Interviewer: The target is the lipoprotein LpqN from Pseudonocardiaceae: MTELIKGSSPDAIPDVRIDLPPGFAEEPVVGGPDVENSVRLFGRFEVGAERVPATFSLAVVELVPQELVDDGERASDPRVVAEALRMRYRSRRPNADARVVQLAIGPALAATTAGEYRLPPEMRGHPFEEVRPVYRVEVQIPAPDGRHVVLVDVTTEREAGWTTITEETVRIANSIHLSRE

The starting design is a 73-residue minibinder: FTEEEVEKIVEKLIKIGKSLAKQFFGEPADVKISLDLDPENKRAAVTFILLNEDELSTIKLSQEVPVNEKFLN

Where does it sit?

Designer: Its strands lie against the target's sheet, while its first helix meets the stretch around target Y117 to M123. Every structure and outcome here is computed, not measured. Each round alters the best design so far, the parent sequence.

Interviewer: With I to Y at position 16 and V to L at position 65, does predicted binding go down?

Designer: No, it stays level, and the parent sequence stands. In the first helix, Y16 keeps target M123 but gives up target P120 and E122. On the third strand, L65 only grazes the M123 that valine rests against.

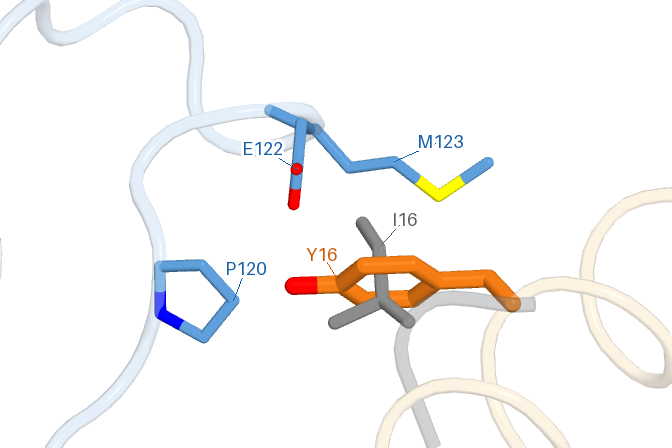
I to Y at position 16 near target P120, E122 and M123, with the old side chain gray, the new orange and the target's residues blue. Dashes in these pictures mark polar contacts in a single prediction; the text counts only contacts that most of the models share.

Interviewer: What's the outcome of P to F at position 66?

Designer: A predicted improvement, which is carried forward. This third-strand position still lies against target R124 and adds a backbone hydrogen bond with target M123. Proline lacks an amide hydrogen, so replacing it plausibly lets the backbones pair.

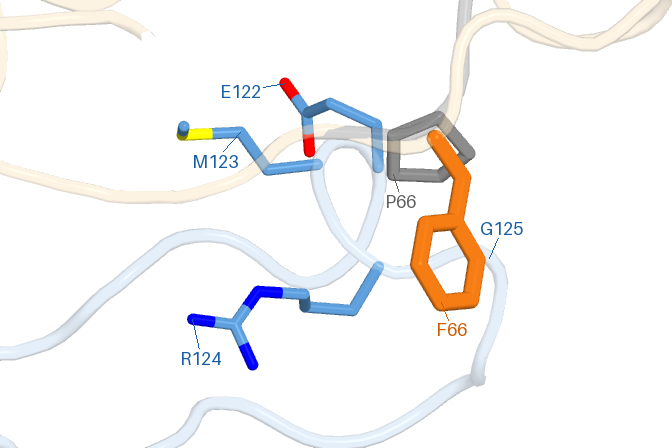
P to F at position 66, beside target M123 and R124.

Interviewer: Suppose I'm ordering K to R at position 32 with F to L at position 48. Better or worse?

Designer: Far worse; predicted binding drops sharply. On the first strand, R32 trades target V30 and N37 for G32 and a hydrogen bond to the G31 backbone. On the second, L48 still touches target M123. These modest changes don't explain so large a loss.

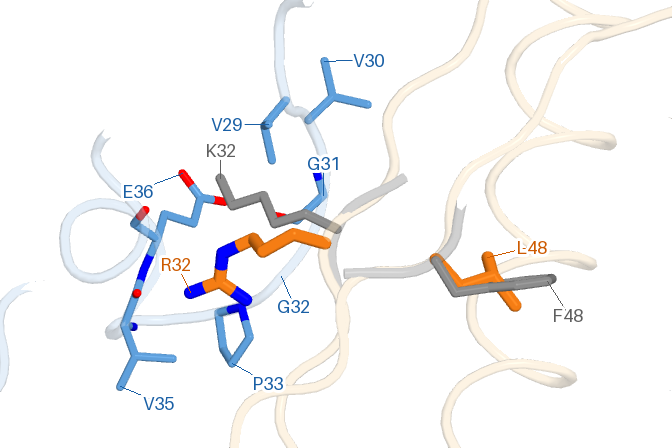
K to R at position 32 and F to L at position 48, with target V29 through P33.

Interviewer: Would Q to H at position 63 bind better or worse than the parent sequence?

Designer: Worse, in the prediction. This third-strand glutamine hydrogen-bonds to target Y117, R124 and E157. Histidine adds packing but keeps only the bond to Y117, suggesting that its rigid ring cannot reach the same polar partners.

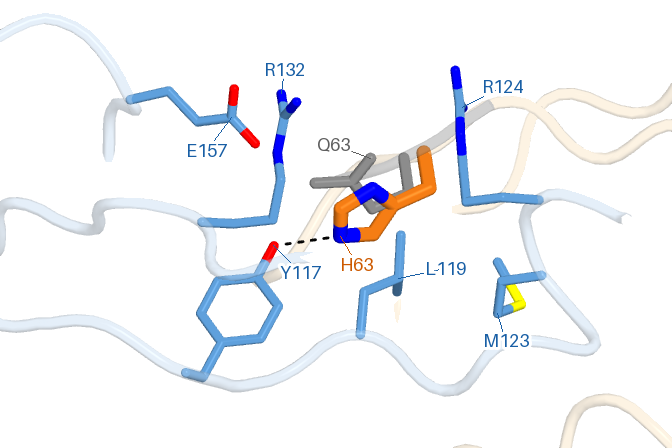
Q to H at position 63, among target Y117, R124 and E157.

Interviewer: After K to E at position 32 and I to V at position 33, does binding fall?

Designer: No, it is predicted to hold level, and neither is kept. Despite the reversed charge, E32 still touches target V29 and V30. The shorter V33 loses its packing against target V30 but preserves their backbone hydrogen bond.

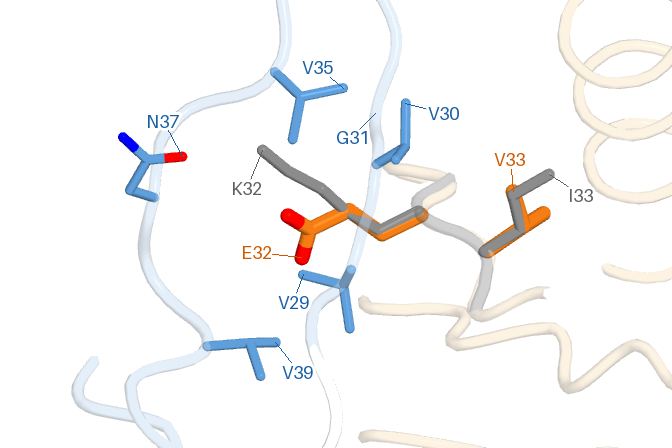
K to E at position 32 and I to V at position 33, near target V29, V30 and G31.

Interviewer: What comes of K to R at position 60 with E to A at position 64?

Designer: A large predicted reduction. On the third strand, K60 makes a salt bridge with target D153 and hydrogen bonds to target S57 and T155. Arginine loses these and sits near the positive target R40, and the binder shifts. A64 retains the backbone bond to target R124, so arginine is the likelier cause, though it isn't tested alone.

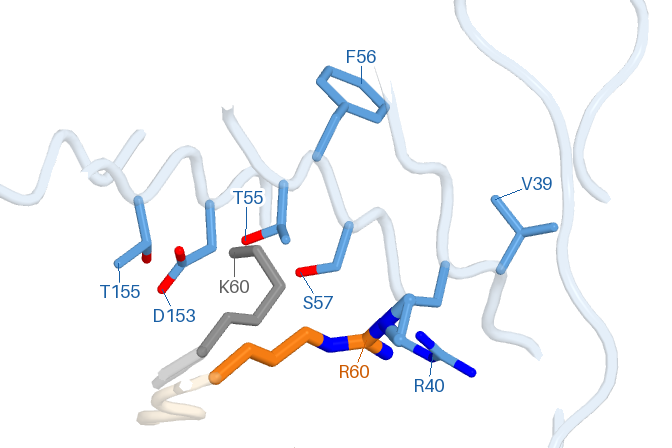
K to R at position 60, with target R40, S57, D153 and T155.

Interviewer: If I order E to Q at position 55 with L to A at position 61, should I expect better or worse?

Designer: Worse; modelled binding drops. In the loop, neutral Q55 loses the salt bridge and backbone bond to target R92. On the third strand, A61 touches target Y117 but no longer reaches V134. Either loss could matter.

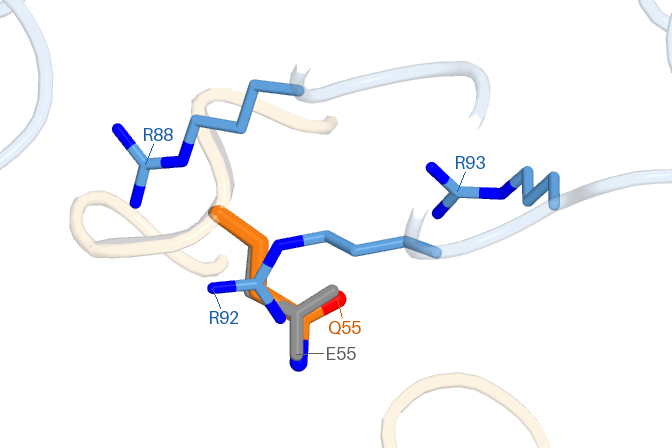
E to Q at position 55, near target R88, R92 and R93.

Interviewer: How would K to F at position 32 with K to G at position 60 compare with the parent sequence?

Designer: It is predicted to bind better, and both substitutions are kept. F32 spreads over target V29, G31, G32, P33 and V39, an uncharged surface suited to a ring. G60 gives up lysine's salt bridge, but its backbone hydrogen-bonds to target D153 and T155, perhaps because the strand can approach more closely. The credit can't be divided.

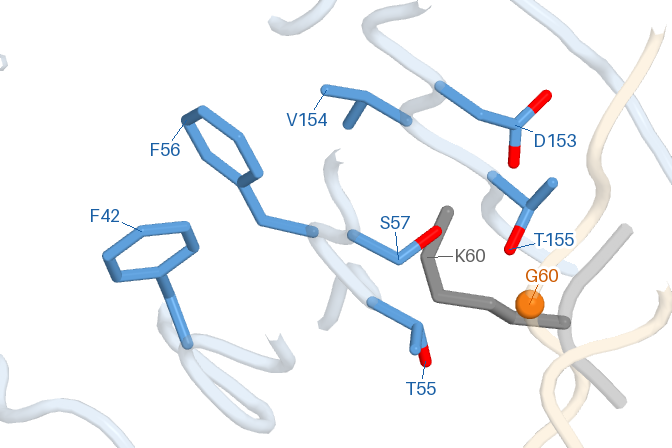
K to G at position 60, beside target T55, S57, D153 and T155.

Interviewer: Does F to Y at position 71 lower binding?

Designer: Yes, predicted binding goes down. The loop's phenylalanine rests on target E122, whereas tyrosine hardly reaches it. The added hydroxyl may make that placement less comfortable.

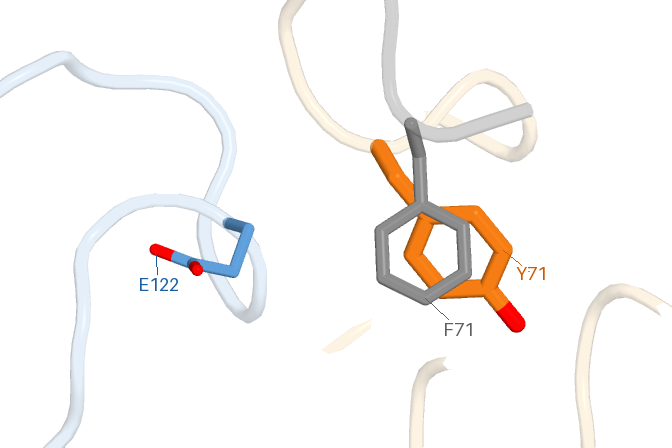
F to Y at position 71, beside target E122.

Interviewer: What's the result of D to T at position 54 with I to V at position 59?

Designer: No meaningful predicted shift, so the parent sequence stays. Loop position 54 bonds to target R88 through its backbone, which threonine also does. On the third strand, V59 keeps target R136 while losing D153 and T155.

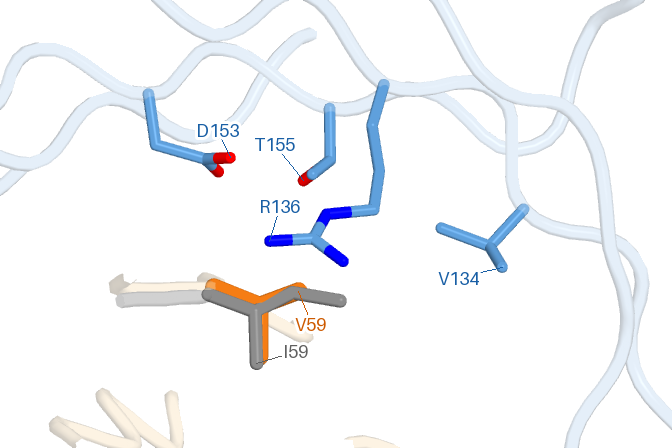
I to V at position 59, with target R136, D153 and T155.

Interviewer: I'm considering ordering S to Y at position 57 with G to S at position 60. Does it bind better or worse?

Designer: Worse; computed binding falls. On the third strand, Y57 exchanges a hydrogen bond to target R136 for contact with target Y89. S60 keeps the backbone bonds and adds bonds to target S57 and D153. Losing R136 may outweigh those gains, but neither substitution is isolated.

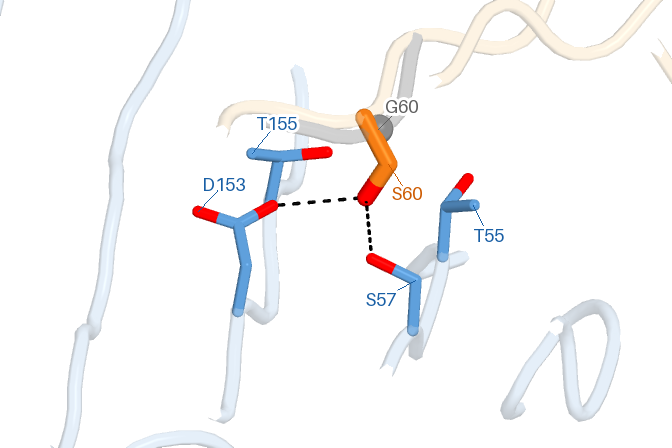
G to S at position 60, among target T55, S57, D153 and T155.

Interviewer: Would F to P at position 32 with L to A at position 61 bind better or worse?

Designer: Far worse, by prediction, and the binder has no reliable placement from which to read contacts. Proline removes the ring covering target V29 and P33 and may distort the first strand, while alanine shortens the side chain against target Y117. Either could contribute.

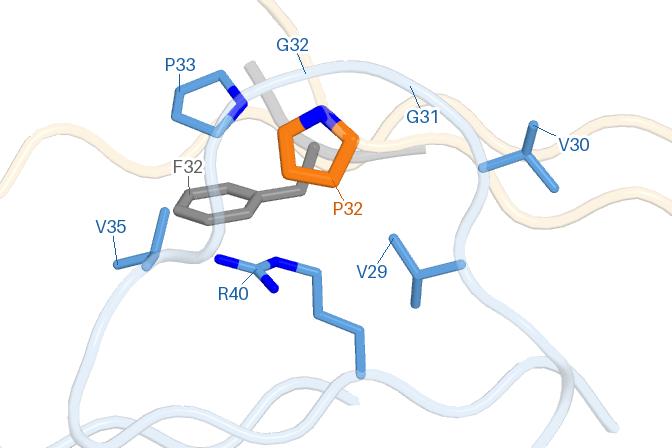
F to P at position 32, with target V29 through P33.

Interviewer: With T to H at position 58, does binding decline?

Designer: No, it stays level in the prediction, and threonine remains. From the third strand, histidine touches more of the target's sheet, including S57, A59 and D153, and keeps the backbone bond to target R136. Binder S57 loses its own bond to R136, possibly offsetting the gain.

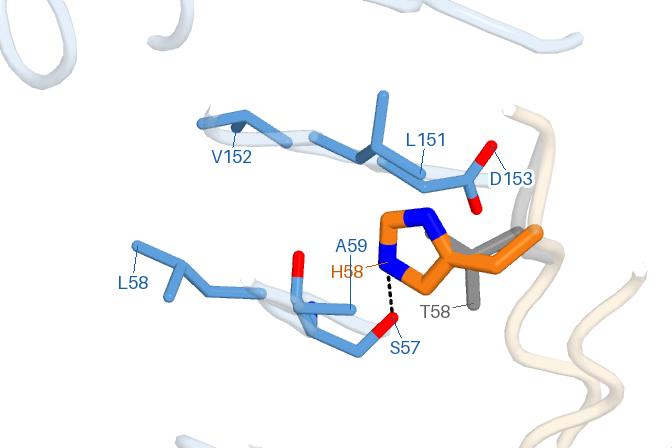
T to H at position 58, near target S57, A59, L151 and D153.

Interviewer: What's the outcome of I to Y at position 49 with E to Y at position 55?

Designer: A predicted improvement, and both join the parent sequence. On the second strand, Y49 leaves target V39, L41 and S57 for V29 and F42, and hydrogen-bonds to target E27 and the G43 backbone. A ring with a hydroxyl seems to suit that mixed patch. Y55 loses the salt bridge to target R92 but gains backbone bonds to R88 and R92, so either tyrosine may be responsible.

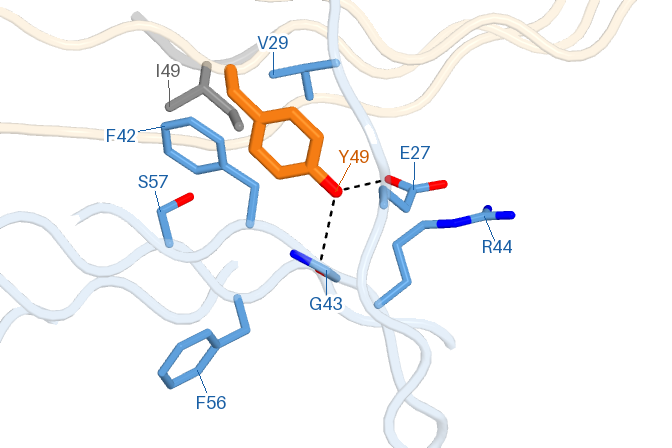
I to Y at position 49, among target E27, V29, F42 and G43.

Interviewer: Say I order Q to K at position 23 with F to L at position 71. Better or worse?

Designer: Worse; binding is expected to drop. In the first helix, Q23 hydrogen-bonds to the backbone of target R118, whereas lysine leaves that residue and merely brushes target E129. L71 largely loses target E122, as tyrosine does there. Both changes could cost something.

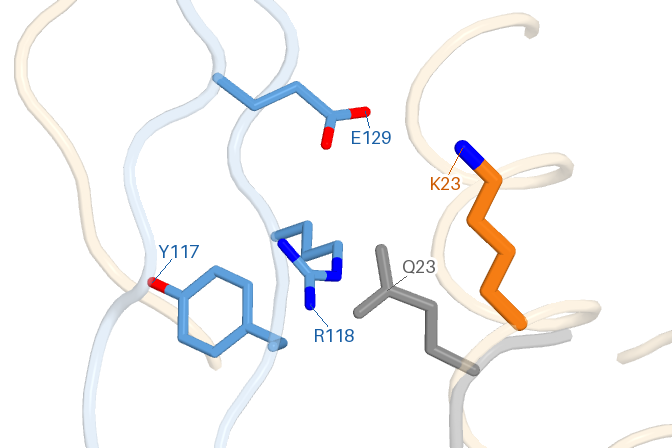
Q to K at position 23, with target Y117, R118 and E129.

Interviewer: Which design comes out best overall?

Designer: The one carrying F32, Y49, Y55, G60 and F66: FTEEEVEKIVEKLIKIGKSLAKQFFGEPADVFISLDLDPENKRAAVTFYLLNEDYLSTIGLSQEVFVNEKFLN

It is predicted to bind far better than the starting design, and its interface is modelled with confidence.

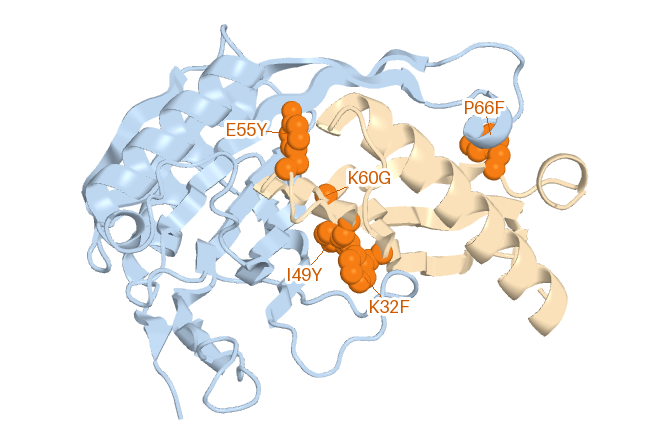
The whole final complex, with the target pale blue, the binder pale orange and side chains that differ from the start as orange spheres.

Interviewer: So what does this target want from a binder?

Designer: The predictions favor backbone hydrogen bonding supported by aromatic packing. Binder positions 31 and 33 pair with target G32 and V30, loop positions 54 and 55 bond to target R88 and R92, and the third strand runs along the sheet to target M123. Phenylalanine in place of proline at 66 is the only gain shown alone. Phenylalanine at 32 with glycine at 60, and tyrosines at 49 and 55, are favored as pairs.

They also favor keeping glutamine at 63 for its polar reach and phenylalanine at 71 for packing. Less directly, they support binder Q23 and S57 for hydrogen bonds, and F48 and L61 for hydrophobic bulk. Arginine at 60, near target R40, and arginine or proline at 32 look best avoided, though each appears only with another substitution. Extra contact alone, as with histidine at 58, need not improve predicted binding.